# Designing a minibinder for the flagellar assembly protein FliW

The target is the flagellar assembly protein FliW from Micrococcales.

Target sequence: MSAALTFLTPPPGLEPLLDFTLDDIAGAAGVYSLQSAADDRIRLFVLDAGVFLPEYSPEISDVQGSALDLTTGEDAMVLVVANPGGDGTTVNLLAPIVVNSTTGRCVQVILDDQAWSMHERLTPQH

Starting binder sequence: MKSSKELIEEDRKIIKELMKKDPEFAEYVKEYLKEKGDKIKTPKDYFLAFLSLMNYYFAKVNRYKR

Every structure here is a prediction, and every binding outcome is inferred from those structures rather than measured.

## Contacts along helices 1 and 3

The first design changes binder aspartate 11 to asparagine and phenylalanine 47 to glutamine. Computed binding stays about level with the starting design, which remains the reference, the best design so far. Asn11, in helix 1, gives up a hydrogen bond to target His119. Gln47, in helix 3, still lies against target Leu94 and Met118 but leaves target Asp112, which forms a salt bridge with binder Lys44. These losses and gains may offset each other.

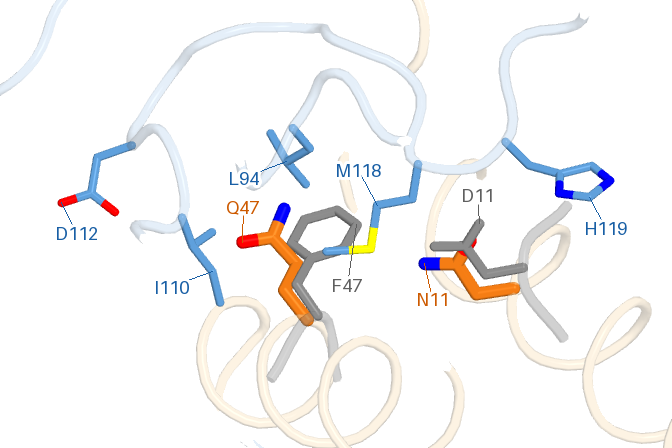
Binder positions 11 and 47 changing to asparagine and glutamine near target Leu94, Asp112, Met118 and His119, with old side chains in gray, new ones in orange and target residues in blue. Throughout, dashed lines are the polar contacts of just the one model drawn; the description keeps to bonds found in a majority of the models.

Mutating binder arginine 63 to lysine is computed to be neutral and is not kept. Both side chains are long and positive, and both rest against target Arg41 from the end of helix 3.

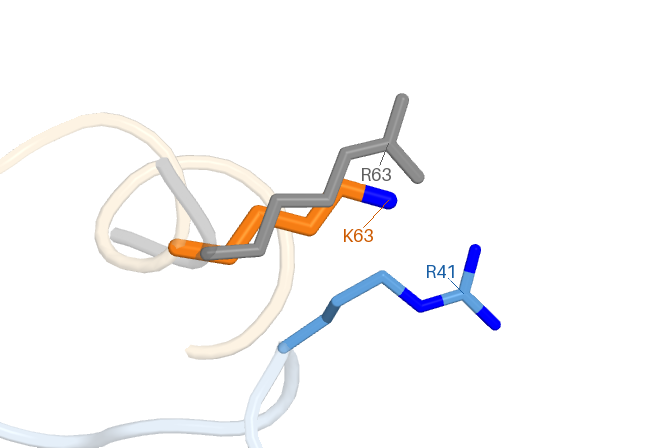
Arginine 63 to lysine in the binder, beside target Arg41.

Binder serine 52 to arginine, together with alanine 59 to glutamate, is predicted to diminish binding, and the binder can no longer be placed reliably. In the reference, Ser52 meets target Pro12, and Ala59 meets target Ile42 and Leu44. Long, charged side chains probably suit these nonpolar contacts poorly, though either mutation could be responsible.

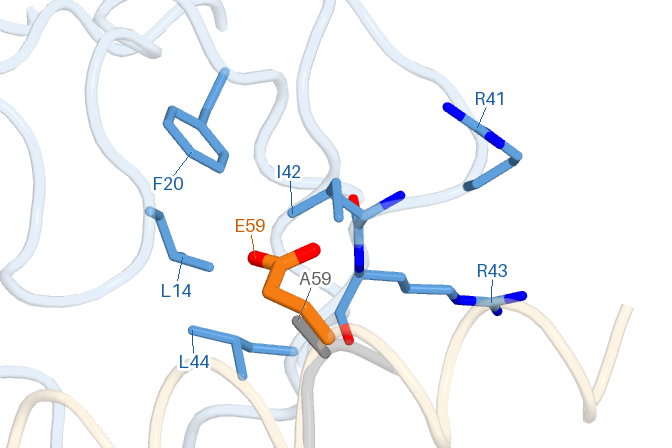
Binder alanine 59 to glutamate, laid onto the reference pose near target Leu14, Ile42 and Leu44.

Changing binder phenylalanine 58 to asparagine is predicted to boost binding. The ring leaned against target Asn83, whereas the new amide forms a hydrogen bond with it. A smaller side chain seems to fit better beside this polar strand residue. This design becomes the reference.

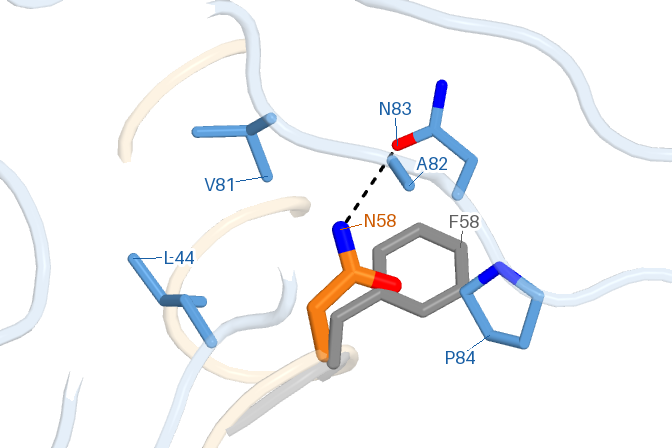
Phenylalanine 58 to asparagine in the binder, near target Val81, Asn83 and Pro84.

With binder aspartate 11 changed to leucine, asparagine 55 to histidine and arginine 66 to isoleucine, computed binding goes down sharply and the model finds no dependable arrangement. In the reference, Asn55 sits mid-helix 3, touching target Leu14 and hydrogen bonding to target Gln108 and the Pro12 backbone. A histidine ring may be unable to reproduce that geometry. Leu11 also cannot keep the hydrogen bond to target His119, while Arg66 had no lasting contact to lose.

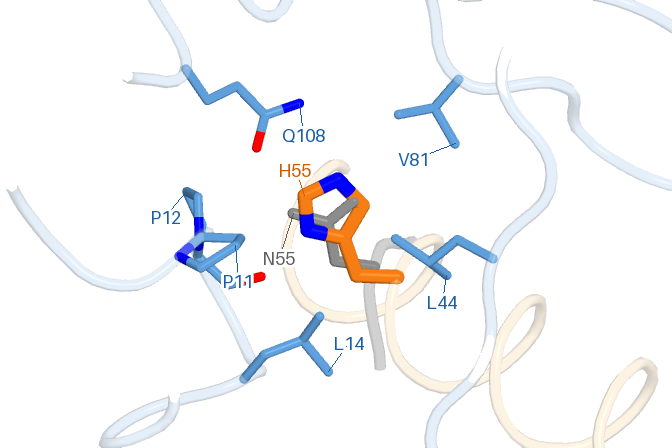
Binder asparagine 55 to histidine, with target Pro12, Leu14 and Gln108.

The next design combines binder serine 52 to aspartate, methionine 54 to tyrosine and asparagine 58 to glutamine. It is computed to be strongly unfavorable, with no trustworthy pose. It puts a charge where Ser52 met target Pro12, a large ring where Met54 grazed target Asn83 and His119, and a longer amide opposite target Asn83. Crowding along helix 3 is plausible, but the individual effects cannot be separated.

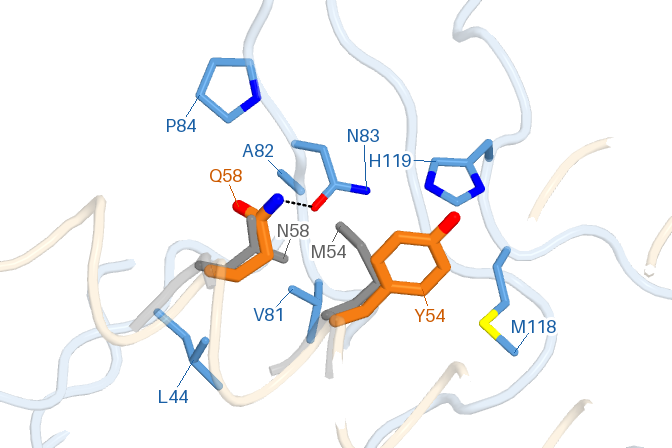
Methionine 54 to tyrosine and asparagine 58 to glutamine in the binder, near target Asn83, Met118 and His119.

## The binder's ends and the adjoining helices

Binder lysine 65 to leucine leaves predicted binding essentially unchanged, so the reference stands. In the C-terminal loop, Lys65 only brushed the target, while leucine settles against target Phe45 and Pro84. Meanwhile, the hydrogen bond to target Asn83 passes from binder Asn58 to binder Asn62. The added nonpolar contact brings no clear net benefit.

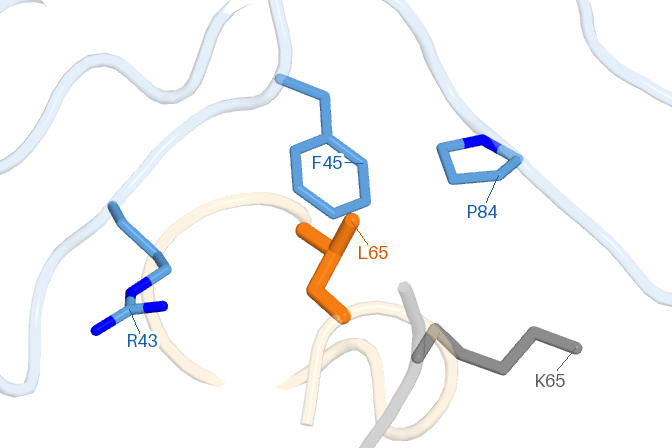
Binder lysine 65 to leucine, alongside target Arg43, Phe45 and Pro84.

Changing binder leucine 7 to valine and tyrosine 28 to phenylalanine is predicted to destabilize the complex. Leu7 reaches from helix 1 to target Ala115, Trp116 and Ser117, but the shorter valine only skims Trp116. That lost reach is a likely cause, although Phe28 in helix 2 also loses the tyrosine's faint contact with target Gly13.

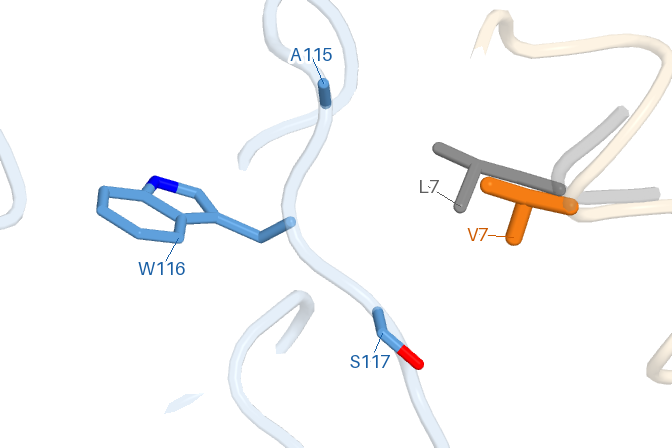
Leucine 7 to valine in the binder, facing target Ala115, Trp116 and Ser117.

Binder asparagine 55 to leucine, alanine 59 to phenylalanine and asparagine 62 to phenylalanine are together predicted to diminish binding greatly. The resulting pose is too uncertain to interpret. Leucine cannot make the hydrogen bonds of Asn55 to target Pro12 and Gln108, and large rings replace small residues that lay near target Ile42 and Pro84. Lost polar pairing and excess bulk could both contribute.

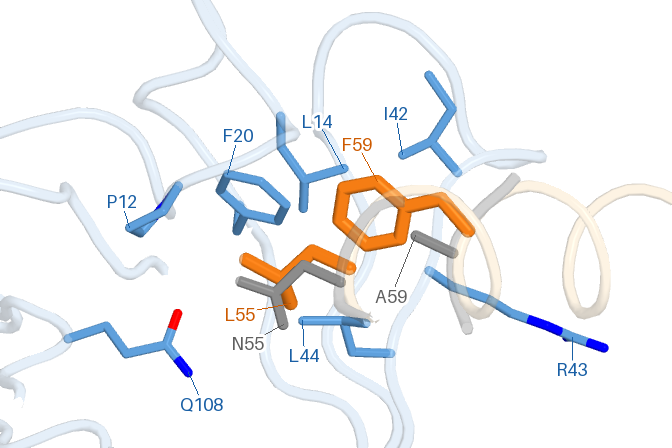
Binder asparagine 55 to leucine and alanine 59 to phenylalanine, superimposed on the reference pose near target Pro12, Ile42 and Gln108.

Computed binding holds steady when binder serine 4 goes to isoleucine and lysine 30 to arginine, and neither is retained. Ile4 picks up a contact with target Ala115, while position 30 stays off the interface. Binder Met54 gains contact with target His119, but binder Asp11 loses its hydrogen bond to that histidine, perhaps cancelling any gain.

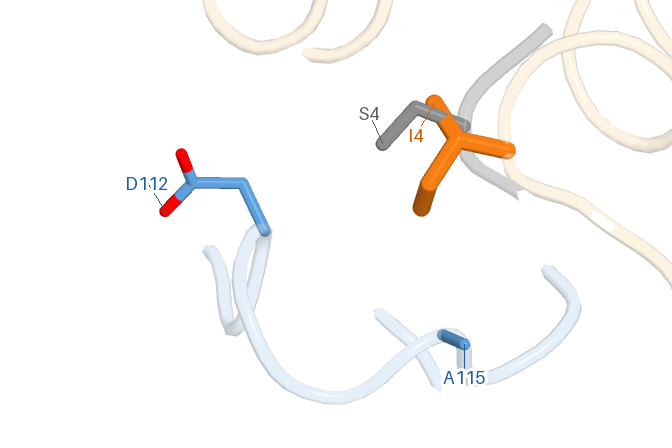
Serine 4 to isoleucine in the binder, near target Asp112 and Ala115.

Combining binder methionine 1 to serine, phenylalanine 47 to glutamine and lysine 65 to leucine is predicted to stabilize the complex greatly. Ser1 drops the methionine's contact with target Ala115. Gln47 keeps target Leu94 and trades Asp112 and Met118 for Ile110, while Leu65 rests on target Pro84. Binder Lys44 forms a salt bridge with target Asp112, and binder Asn62 hydrogen bonds to the target Pro84 backbone.

The salt bridge also appeared with Gln47 in the first design, suggesting that removing the ring lets the charges pair. Yet Gln47 and Leu65 each occurred earlier in a neutral design, so no single mutation can take the credit. All three are carried into the new reference.

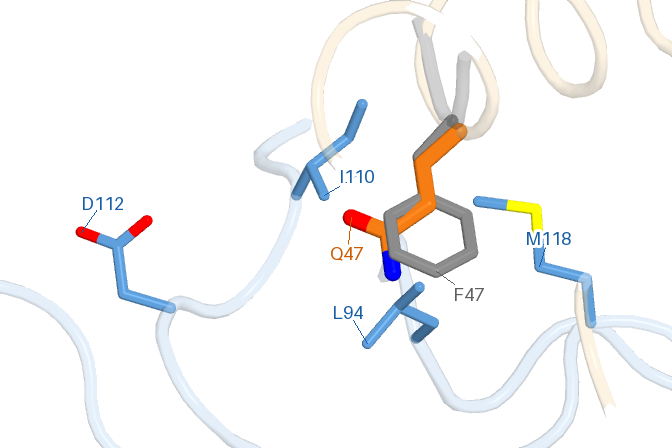
Binder phenylalanine 47 to glutamine, among target Leu94, Ile110, Asp112 and Met118.

## The middle of helix 3

A design with binder leucine 51 to isoleucine, asparagine 55 to threonine and leucine 65 to glutamate is computed to be highly unfavorable and has no reliable docking position. In the reference, Leu51 nestles among target Pro12, Ala95, Gln108 and Ile110. Isoleucine and threonine both branch close to the backbone, which tends to suit helices less well, and threonine may be too short for the hydrogen bonds of Asn55. Glu65 also puts a charge where leucine met target Pro84.

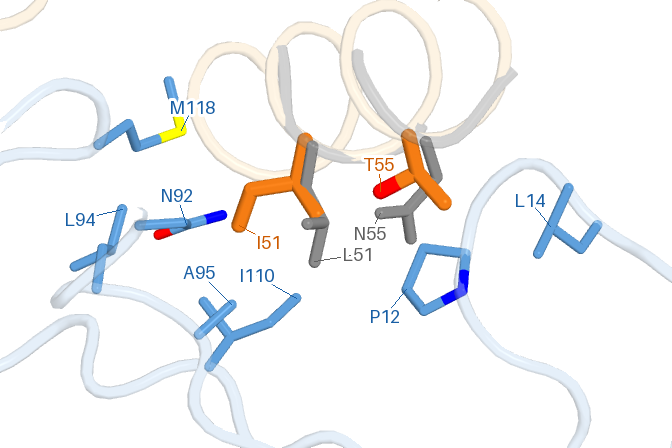
Leucine 51 to isoleucine and asparagine 55 to threonine in the binder, near target Pro12, Leu14, Ala95 and Ile110.

Binder arginine 12 to lysine with asparagine 58 to isoleucine has little effect on computed binding, and the reference is unchanged. Position 12 does not engage the target. Ile58 exchanges the hydrogen bond for close contact with target Leu44 and Asn83. That bond therefore seems dispensable, and the earlier gain over phenylalanine may owe something to size.

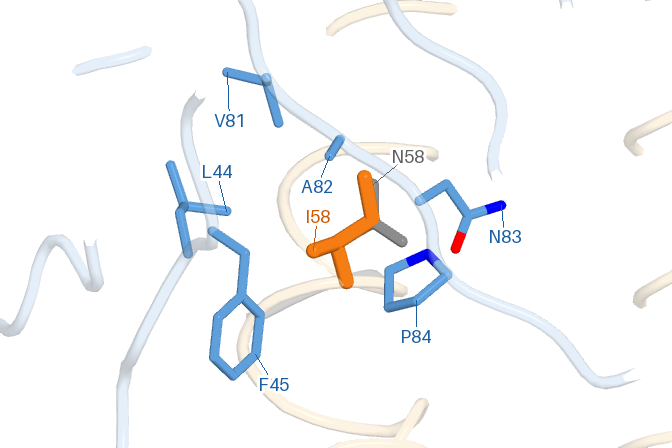
Binder asparagine 58 to isoleucine, beside target Leu44 and Asn83.

Computed binding goes down steeply when binder leucine 51 alone is mutated to alanine. The methyl group loses target Ala95 and Gln108 and only grazes Pro12, Ile110 and Met118. Binder Gln47 and Leu48 also lose contact with target Ile110. This single mutation shows how much the predicted interface depends on Leu51, probably because it fills a largely nonpolar pocket.

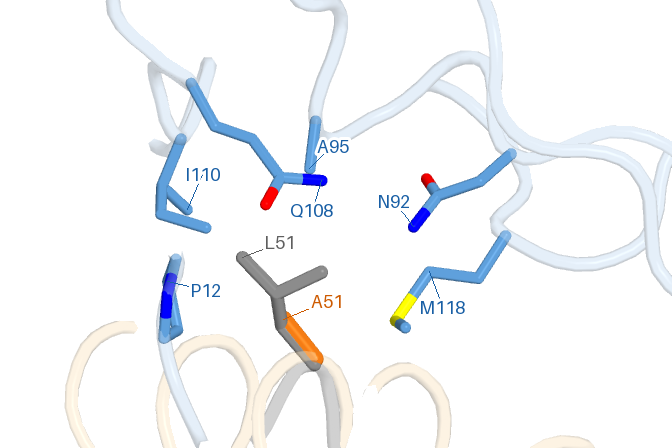
Leucine 51 to alanine in the binder, surrounded by target Pro12, Ala95, Gln108 and Ile110.

Mutating binder leucine 51 to glutamate, asparagine 58 to glutamine and leucine 65 to phenylalanine is predicted to destabilize the complex severely. Glu51 hydrogen bonds to target Asn92 but leaves Pro12 and Gln108, and its charge sits against nonpolar target Ala95, Ile110 and Met118. Gln58 keeps the bond to target Asn83, and Phe65 reaches target Phe45 and Arg43. Burying the charge is the likeliest penalty, though it is not tested alone.

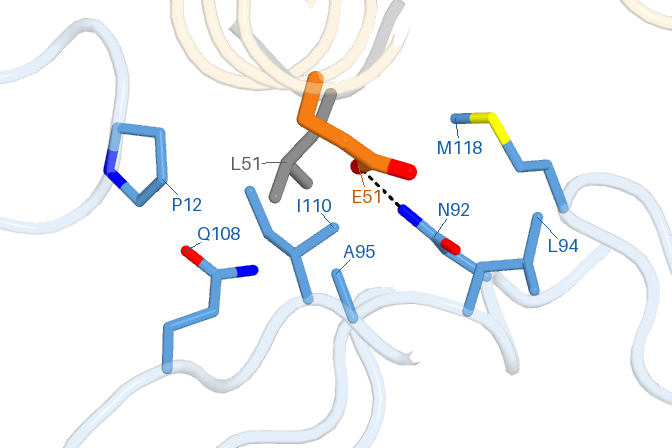
Binder leucine 51 to glutamate, near target Asn92, Ala95, Ile110 and Met118.

Binder glutamate 31 to lysine, paired with phenylalanine 50 to leucine, is computed to be favorable. Position 31 in helix 2 has no persistent target contact either way, and Leu50 touches target Met118 as the ring did. Binder Met54 now joins that contact, while binder Asn62 shifts from target Pro84 to Arg43 and Phe45. The smaller leucine may let helix 3 settle differently, but the contacts do not clearly explain the gain. Both mutations enter the reference.

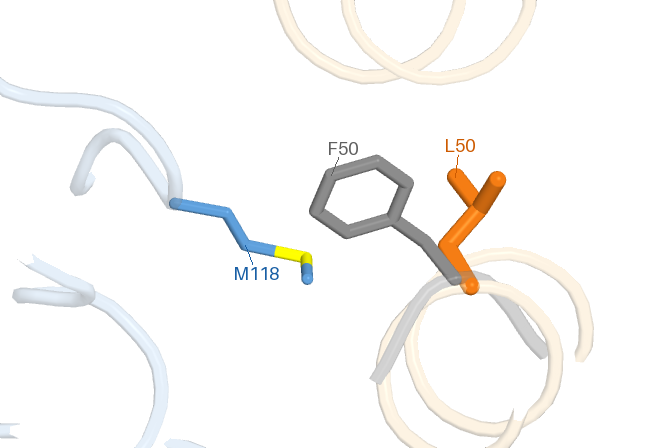
Phenylalanine 50 to leucine in the binder, next to target Met118.

On its own, binder leucine 51 to phenylalanine is predicted to diminish binding drastically. The ring keeps all the leucine's partners and adds target Met118. However, binder Gln47, Leu50 and Met54 lose their contacts with target Ile110, Met118 and His119, respectively. The pocket appears to need a particular size, with alanine leaving a gap and phenylalanine displacing its neighbors.

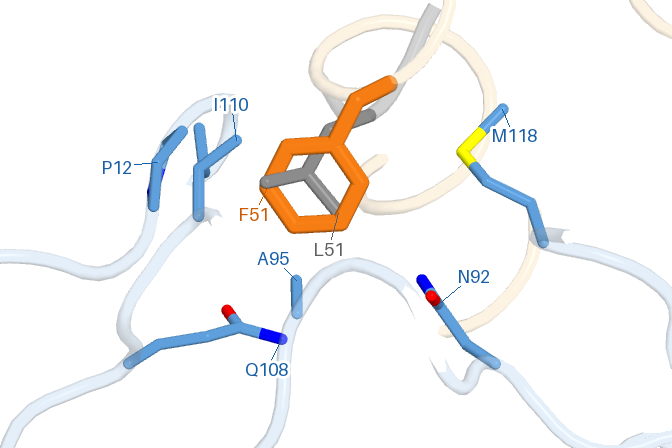
Binder leucine 51 to phenylalanine, among target Pro12, Ala95, Gln108, Ile110 and Met118.

## Helix 1 and the interface rim

Lengthening binder aspartate 11 to glutamate makes no appreciable difference to computed binding and is not adopted. Both acids touch target Met118 and hydrogen bond to target His119, so the site seems to accommodate either length.

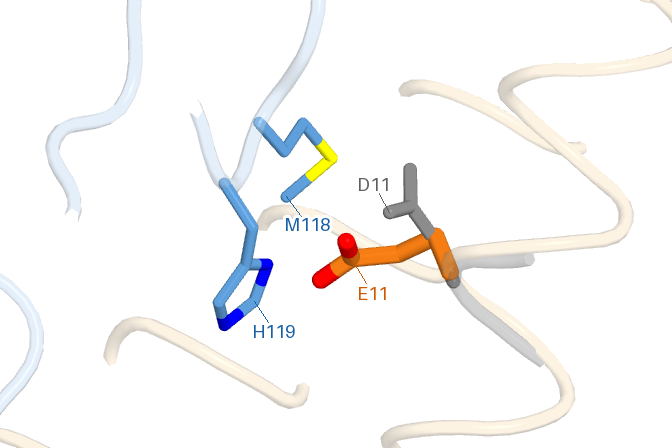
Aspartate 11 to glutamate in the binder, with target Met118 and His119.

With binder leucine 7 changed to lysine and arginine 63 to serine, computed binding goes down. Lys7 hydrogen bonds to the target Ala115 backbone but gives up the broad contact with target Ala115, Trp116 and Ser117. Ser63 removes a like-charge pairing with target Arg41 and bonds to its backbone, which would ordinarily help. As in the valine design, losing Leu7 is the probable cost.

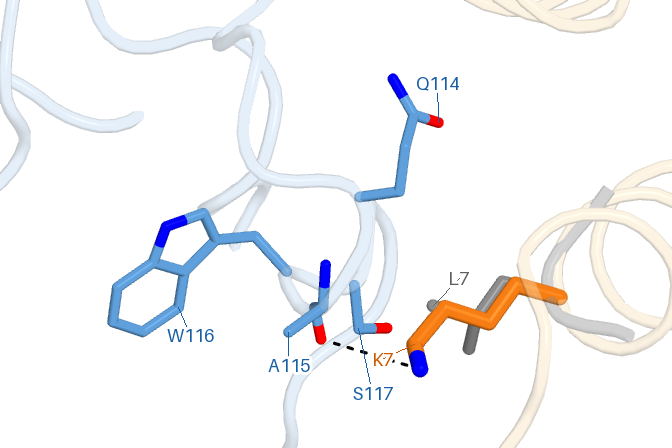
Binder leucine 7 to lysine, facing target Ala115, Trp116 and Ser117.

## What the predictions favor against FliW

The best design overall carries binder methionine 1 to serine, glutamate 31 to lysine, phenylalanine 47 to glutamine, phenylalanine 50 to leucine, phenylalanine 58 to asparagine and lysine 65 to leucine. Its modelled interface is confident, and it is predicted to bind far better than the starting design.

Final binder sequence: SKSSKELIEEDRKIIKELMKKDPEFAEYVKKYLKEKGDKIKTPKDYQLALLSLMNYYNAKVNRYLR

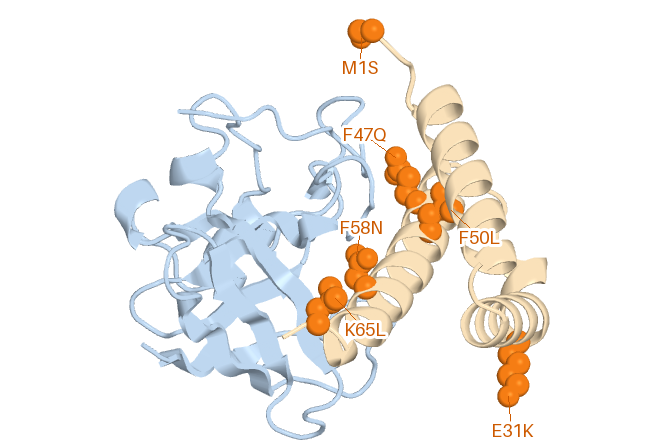
The final complex, with the target in pale blue, the binder in pale orange and side chains that differ from the start as orange spheres.

The predictions favor an interface built on helix 3, with binder Leu51 among target Pro12, Ala95, Gln108 and Ile110. One turn along, they favor Asn55, whose amide bonds to target Gln108 and the Pro12 backbone. Every design replacing it fares much worse, though always with other mutations present. On helix 1, they favor leucine at position 7 against target Ala115 through Ser117, and accept either acid at position 11 beside target His119.

Around these anchors, moderate size appears preferable to aromatic bulk. The best design has binder Gln47 alongside the salt bridge from Lys44 to target Asp112, Leu50 against target Met118 and Asn58 at target Asn83, where isoleucine is also tolerated. Binder positions 63 and 65 allow some variation. The predictions argue against shrinking, enlarging or charging binder position 51 and, more tentatively, against charge or bulk at positions 52 and 59, which face target Pro12 and Ile42.